The target here is PsbP C-terminal domain-containing protein from an Elusimicrobiota bacterium, and the binder is a 94-residue minibinder. All structures and rankings below were computed, so the claimed effects on binding are sensible guesses from a prediction model, not laboratory results.

Target sequence: MKLLAILLALAAPGAWAQDDFKGYVPPSERFSCEAPADWSAFEEEEPSGSAVHFLGPEDPSGAYRAGIDVHFVDSGRPGYVPAKTAIENLRRSEKLSQRQSTPVKRFAIGKGLARIFEVWEKRSVPGERSPSVAVALHHFVAVVESGEDYFVVRLSSAEEQYVDFRKVFVRFLKSFRAKG

Starting design: MEELFELVKKLASKGKSDEEILLKVLYKLSQSGKLTSSEIKKVLEFVAEFLEKKRKAGVDWEANAEEVRREFMRELKEYLKKQGIDESKVVVNL

Modelled complex:
Amino acid sequence: MKLLAILLALAAPGAWAQDDFKGYVPPSERFSCEAPADWSAFEEEEPSGSAVHFLGPEDPSGAYRAGIDVHFVDSGRPGYVPAKTAIENLRRSEKLSQRQSTPVKRFAIGKGLARIFEVWEKRSVPGERSPSVAVALHHFVAVVESGEDYFVVRLSSAEEQYVDFRKVFVRFLKSFRAKG
Amino acid sequence: MEELFELVKKLASKGKSDEEILLKVLYKLSQSGKLTSSEIKKVLEFVAEFLEKKRKAGVDWEANAEEVRREFMRELKEYLKKQGIDESKVVVNL
Repeated sequence: MKLLAILLALAAPGAWAQDDFKGYVPPSERFSCEAPADWSAFEEEEPSGSAVHFLGPEDPSGAYRAGIDVHFVDSGRPGYVPAKTAIENLRRSEKLSQRQSTPVKRFAIGKGLARIFEVWEKRSVPGERSPSVAVALHHFVAVVESGEDYFVVRLSSAEEQYVDFRKVFVRFLKSFRAKG
Repeated sequence: MEELFELVKKLASKGKSDEEILLKVLYKLSQSGKLTSSEIKKVLEFVAEFLEKKRKAGVDWEANAEEVRREFMRELKEYLKKQGIDESKVVVNL
């Protein structure tokens, strides 16, 4: 059988192992963490630096796939914006998506601090039997600075499953260690 | 659809595993938000079968880039039509 069967199981709604975490270090070695063992991860290059994507399960309807993204922002790249500006951009309200955010708080990660906040928004996605379906999304964002560089670490989930995945994300954050 | 081929070709040419290629395709199609979960699964099945066929045939993607591109695009268009998927919804942002 092909690796396709494994990837198709990842596309299946609703199944995941909540208590089974595994250490992860991307090829770039820019950070280490622990993540759910059944979430697949890969790293890619971006103009601003790099990103690691942890792909979680779909919600029961199949409308949205939960995930964790870790974006590394390299201060030496063209177009660099400071972490404060990135936070302002991520928190900005938007009428069409009904985006709203919480105030920024501090959260201890290892020996450092992160700036954390939550974001809600609505997104139209294709429906299986209709042209579009509105999905309520809930994000938990942590910005972790390392000198002038920084990480934007984000959980994205359908609202109905956010409480469960928030617990996963808090554990992920407590394990997160920036290299440097 | 052209961006999907370019993503797959780039990764295959670098010797990436079929699993890594499929994970990246899954991610990029999900991010575009144009396809349903069922439709993404069908596109992934096509890509997996195409990769397996080329691997078994020992095809050098760089040496045969134009031929592989034409075959990929023709077969994908036929597949999407049979599956009832609008090809304009197969969007990958590189």

In the starting model, the binder's helix 2 did most of the work. It lay against a largely greasy surface made from the target's N-terminal helix (L3 to L10) and nearby strands (S40 to E44, H53 and L55). Binder L23 sat on target S40 and F42, and binder L26 on target L55. Binder Y27 packed against target F42, H53 and L55 and also hydrogen-bonded to H53. Binder K24 lay on F42, while binder K28 formed a salt bridge with target E44. At the start of helix 3, binder T36, S37 and S38 met the target's loops around E58, G62 and P126 to E128, mostly through hydrogen bonds.

Each change below was made to the best design so far, which I'll call the parent. A change that ranked better became part of the next parent; any other was dropped.

### Trial 1: A57→E

The first trial changed A57, in the binder's helix 3, to glutamate. It ranked about the same as the parent, so the starting design stayed in place. Neither the alanine nor the glutamate had a lasting contact with the target. The change swapped a small neutral side chain for a larger, negatively charged one, but at a position away from the modelled interface, which probably explains why so little happened.

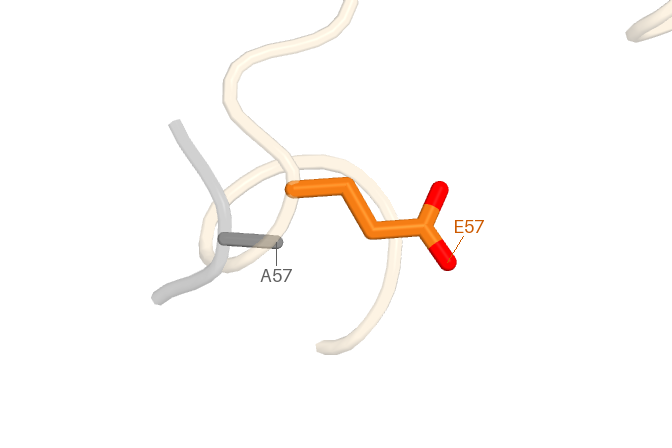
A57→E in close-up, with the old side chain in gray and the new one in orange; target residues would be blue, but none is close enough to be drawn. Here and below, any dashes link polar atoms that lie close in one sampled model; only those that persist from model to model count as bonds in the text.

### Trial 2: K24→M

Here K24, in the middle of helix 2, became methionine. The result was level with the parent, and the change was not kept. Lysine had rested on target F42; methionine touched both F42 and E44. The whole pose also shifted, and the backbones of binder Q31 and S37 picked up hydrogen bonds to target R123 and E128. Those look like gains, yet the ranking did not follow, and the contacts don't say why.

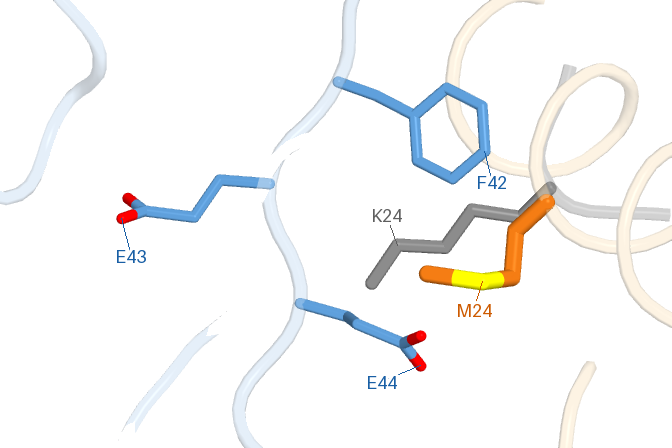
K24→M in close-up, with target residues F42, E43 and E44.

### Trial 3: L11→A

This trial shortened L11, in helix 1, to alanine. The design ranked better than the parent and became the new parent. Position 11 had no steady target contact before or after the change, so the interface offers no explanation. Any benefit would have to be indirect, and the contacts can't show what it was.

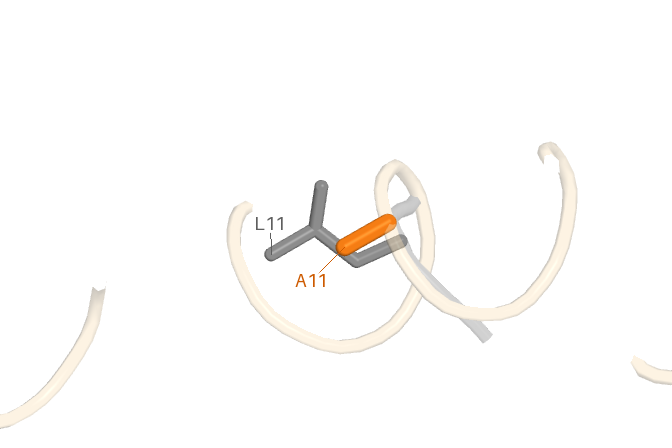
L11→A in close-up; no target residue is close enough to be drawn.

### Trial 4: L23→K

L23, on the target-facing side of helix 2, was changed to lysine. It ranked far worse, and the parent was retained. In the parent, the leucine packed against target S40, F42 and L55. The lysine kept only S40. A likely reason is that a charged side chain is a poor partner for the greasy F42 and L55.

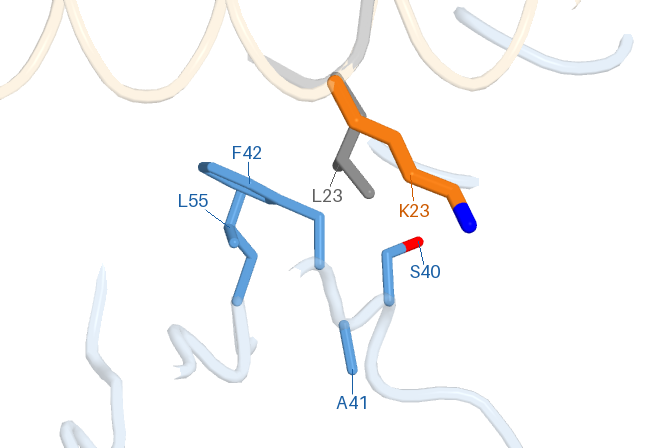
L23→K in close-up, with target residues S40, A41, F42 and L55.

### Trial 5: S37→K

S37, at the start of helix 3, was changed to lysine. This also ranked far worse and was not carried forward. Serine had made a hydrogen bond to target E58, and its backbone had made another to E128. Lysine formed a salt bridge with E58, bonded to the backbone of G62 and packed against P126, G127 and E128, so position 37 itself gained contacts.

The losses were nearby: binder T36 gave up its packing on P126 and its hydrogen bond to E128, moving onto target R129, S130 and P131, and binder L26 lost L55. The larger side chain may have disturbed a snug arrangement, at a cost its new charge pair didn't cover.

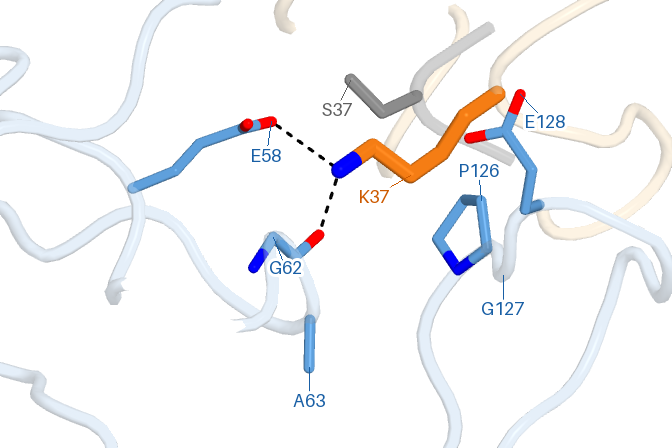
S37→K in close-up, with target residues E58, G62, A63, P126, G127 and E128.

### Trial 6: L26→I

In this trial L26, on helix 2, became isoleucine. The ranking was about the same, and the parent kept its leucine. Leucine had packed on target L10 and L55, whereas isoleucine held on to L55 only. Elsewhere, binder A48 gained a contact with target L3. The two side chains are equally greasy and similar in size, which fits the small effect.

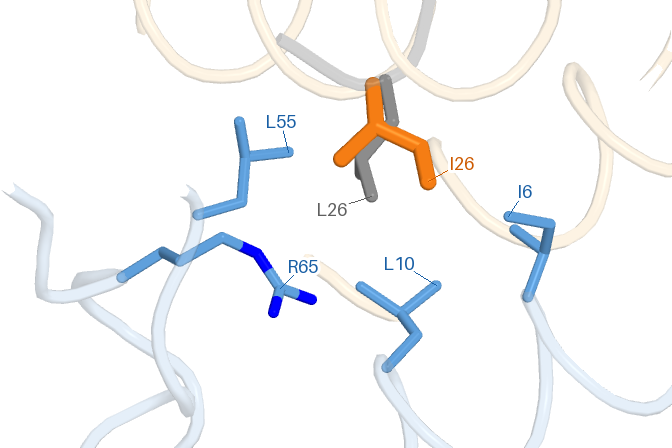
L26→I in close-up, with target residues I6, L10, L55 and R65.

### Trial 7: Y27→S

Y27, one helical turn along from L23, was changed to serine. It ranked far worse, leaving the parent unchanged. Tyrosine had covered target F42, H53 and L55 and hydrogen-bonded to H53. Serine touched only F42, and the pose shifted. The simplest inference is that serine is too small to replace the tyrosine's broad aromatic surface.

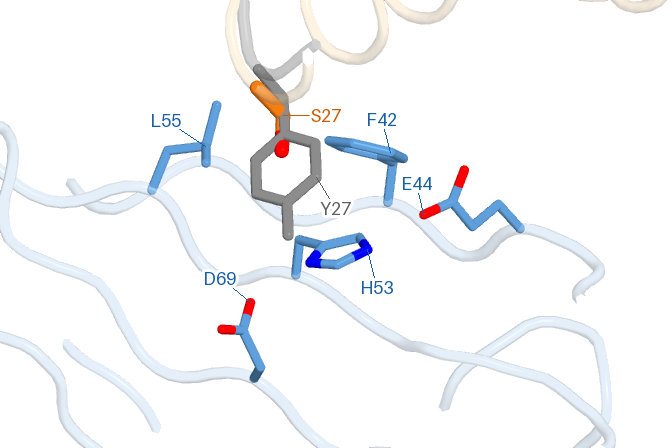
Y27→S in close-up, with target residues F42, E44, H53, L55 and D69.

### Trial 8: K24→M

The change from trial 2 was tried again, now in a parent that carried L11→A. This time K24→M ranked better and was carried forward. Lysine and methionine both packed on target F42, and there was no sign of the earlier shift in pose. Uncharged, greasy methionine plausibly suits a phenylalanine better than lysine does. That idea needs caution, though, since the same swap made no real difference in the starting design. The benefit may depend on the background, or be too modest to show up every time.

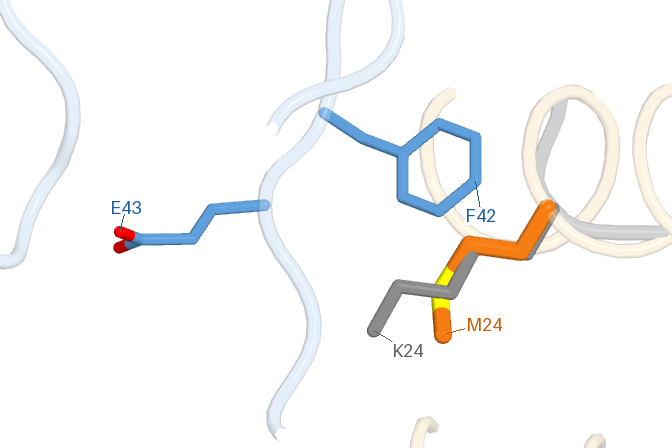
K24→M in close-up, in the later parent, with target residues F42 and E43.

### Trial 9: Y27→Q

Y27 was changed again, this time to glutamine. The outcome was far worse than the parent, and tyrosine remained. The parent's tyrosine still packed on target F42, H53 and L55 and hydrogen-bonded to H53. With glutamine, the model could not place the binder reliably, so there are no new contacts worth reading. Glutamine is polar and longer than serine, but it has no aromatic ring, and that may be what was missed.

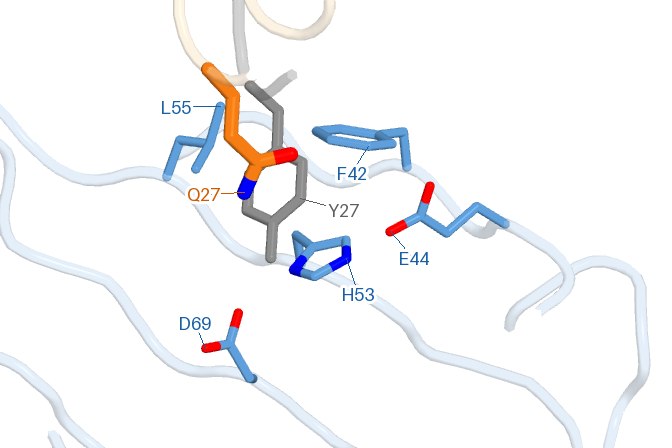
Y27→Q in close-up, with target residues F42, E44, H53, L55 and D69.

### Trial 10: L23→F

L23 returned as the site of change, now to phenylalanine. It ranked far worse, and the parent stood. Leucine had packed on target S40 and F42. Phenylalanine kept S40 but exchanged F42 for I6, and the backbone hydrogen bond from binder S37 to target E128 disappeared. Since phenylalanine is also greasy, its larger size is the likelier problem.

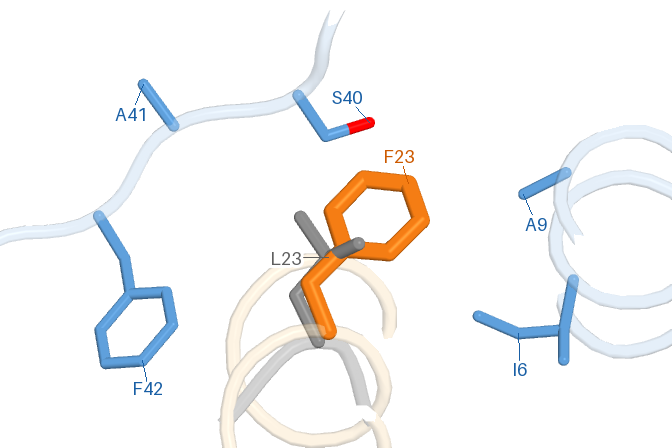
L23→F in close-up, with target residues I6, A9, S40, A41 and F42.

### Trial 11: L26→F

Next, L26 was changed to phenylalanine. The design ranked far worse and was set aside. Leucine's contacts were target L10 and L55; phenylalanine kept L55, lost L10 and reached R65. Losing L10 can't be the full story, because isoleucine lost it too and ranked level. The bulk of the ring is a more consistent suspect.

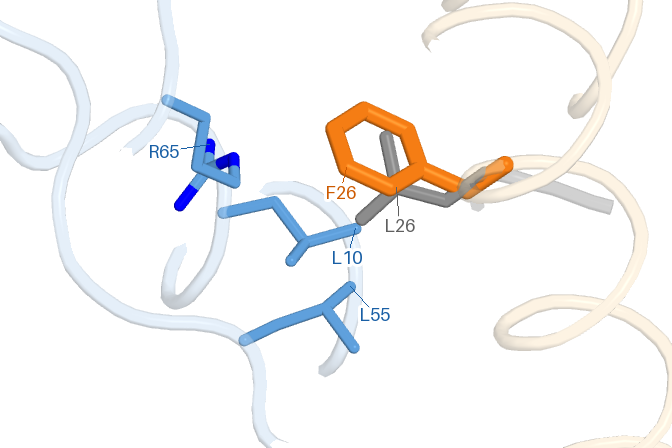
L26→F in close-up, with target residues L10, L55 and R65.

### Trial 12: K34→R

K34, in the loop between helices 2 and 3, became arginine. It ranked about the same as the parent, which was kept. Both side chains made only marginal contact with target P126. The positive charge was preserved too, so a flat result is no surprise.

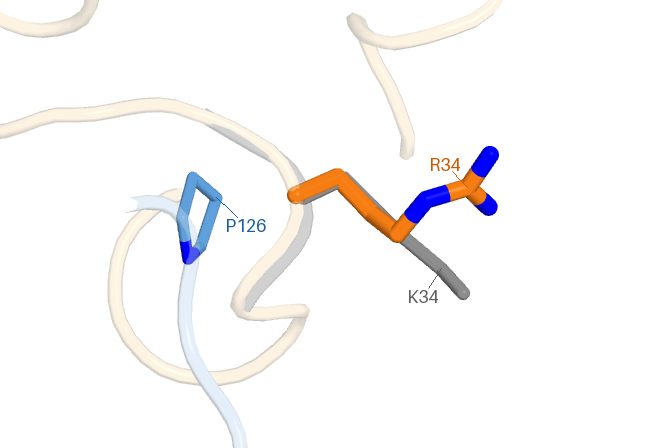
K34→R in close-up, with target residue P126.

### Trial 13: L26→W

L26 was now changed to tryptophan. It ranked far worse, and the parent carried on with leucine. The contacts changed just as they had with phenylalanine: L55 stayed, L10 was lost and R65 was gained. Again, a side chain much larger than leucine seems to have been too much for this spot.

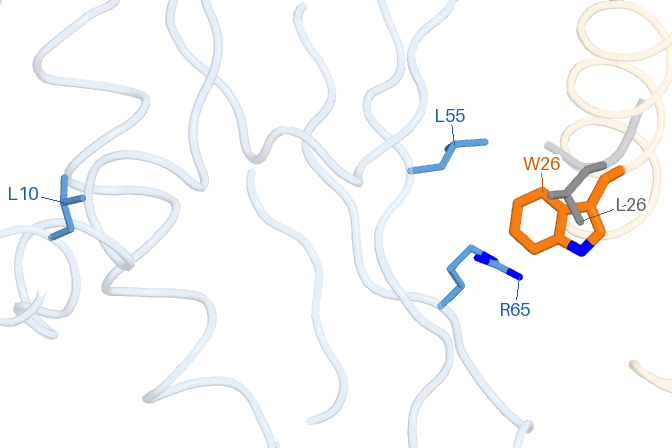
L26→W in close-up, with target residues L10, L55 and R65.

### Trial 14: L23→R

This trial put arginine in place of L23. The result was far worse than the parent, so leucine stayed. Arginine kept target S40 but lost F42. Binder E20 also lost its contact with F42, and the backbone hydrogen bond from binder S37 to target E128 went as well. As with lysine, a positive charge appears poorly matched to this greasy patch.

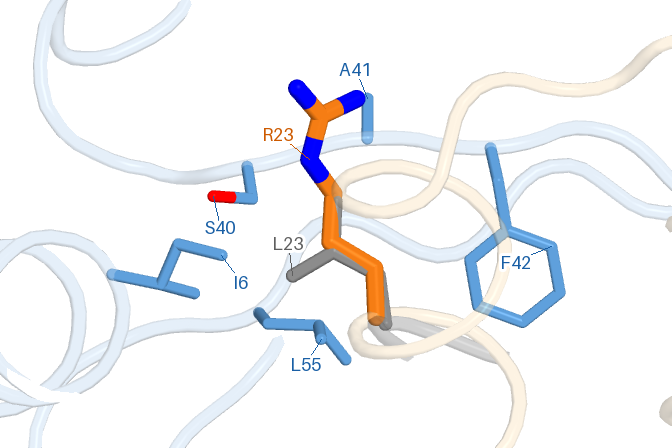
L23→R in close-up, with target residues I6, S40, A41, F42 and L55.

### Trial 15: Y27→R

Y27 was changed to arginine. It ranked far worse, and the tyrosine was retained. As with glutamine, the binder could not be placed with confidence, so the new contacts can't be interpreted. What the parent had at this position was packing on target F42, H53 and L55 plus the hydrogen bond to H53. Arginine is long and can hydrogen-bond, but it lacks the aromatic ring and adds a charge.

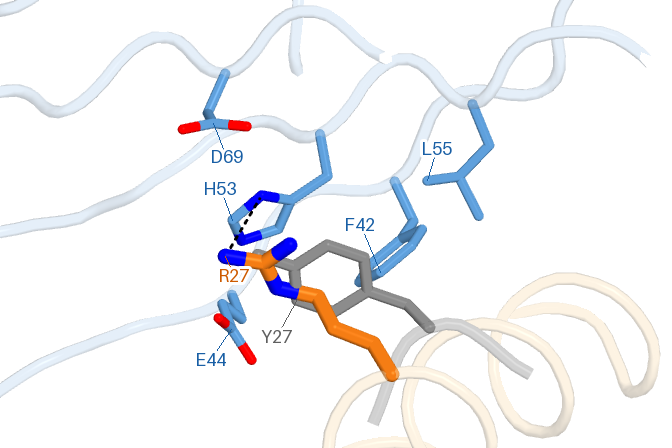
Y27→R in close-up, with target residues F42, E44, H53, L55 and D69.

### Trial 16: S30→E

S30, near the end of helix 2, was changed to glutamate. It ranked better than the parent and replaced it. Serine's only modelled contact was a backbone hydrogen bond to target R123, which survived the change. Glutamate added packing and a salt bridge with target R65. It also sat near target E58, which has the same negative charge, but the attraction to R65 probably outweighed that.

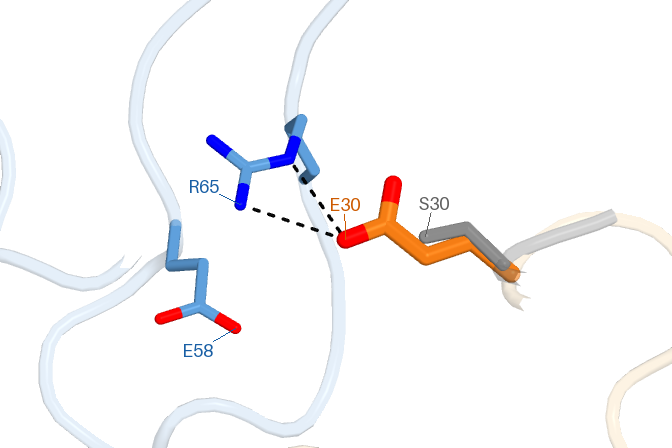
S30→E in close-up, with target residues E58 and R65.

### Where the design ended up

The best design carried L11→A, K24→M and S30→E, and it ranked far better than the starting design.

Final design: MEELFELVKKAASKGKSDEEILLMVLYKLEQSGKLTSSEIKKVLEFVAEFLEKKRKAGVDWEANAEEVRREFMRELKEYLKKQGIDESKVVVNL

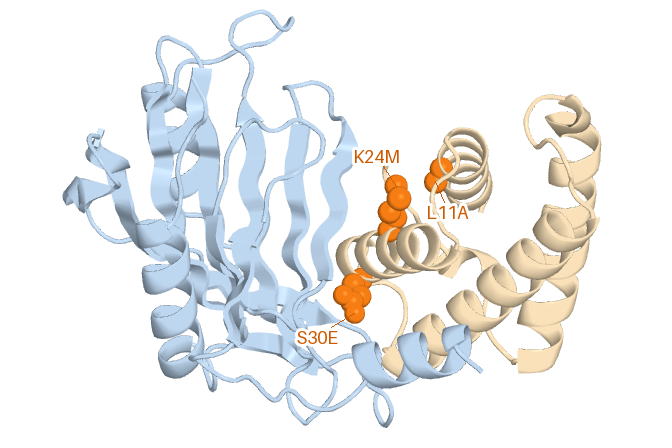
The whole final complex, with the target in pale blue, the binder in pale orange and the side chains that differ from the start shown as orange spheres.

### What this target wants from a binder

The predictions favor a greasy, closely fitted helix 2 with polar contacts around it. Position 23 is best left as leucine: lysine, arginine and phenylalanine all ranked far worse, so both charge and extra bulk look unwelcome beside target S40 and F42. Position 26, against target L10 and L55, accepted leucine or isoleucine but neither large aromatic.

Position 27 favors tyrosine, which covers target F42, H53 and L55 and hydrogen-bonds to H53. Serine, glutamine and arginine all ranked far worse in its place, though no other aromatic was tried.

At position 24, over F42, methionine is a reasonable choice, with the reservation that it helped in only one of two backgrounds. At position 30, an acidic side chain is favored because it can pair with target R65, though that rests on a single trial. Position 37 favors a small serine near E58 and E128; lysine ranked far worse despite its salt bridge.

Away from these contacts, positions 34 and 57 tolerated the changes tried, while alanine at position 11 helped for reasons the interface doesn't reveal. The main things to avoid are charge at position 23, oversized side chains at 23 and 26, and loss of the tyrosine at 27.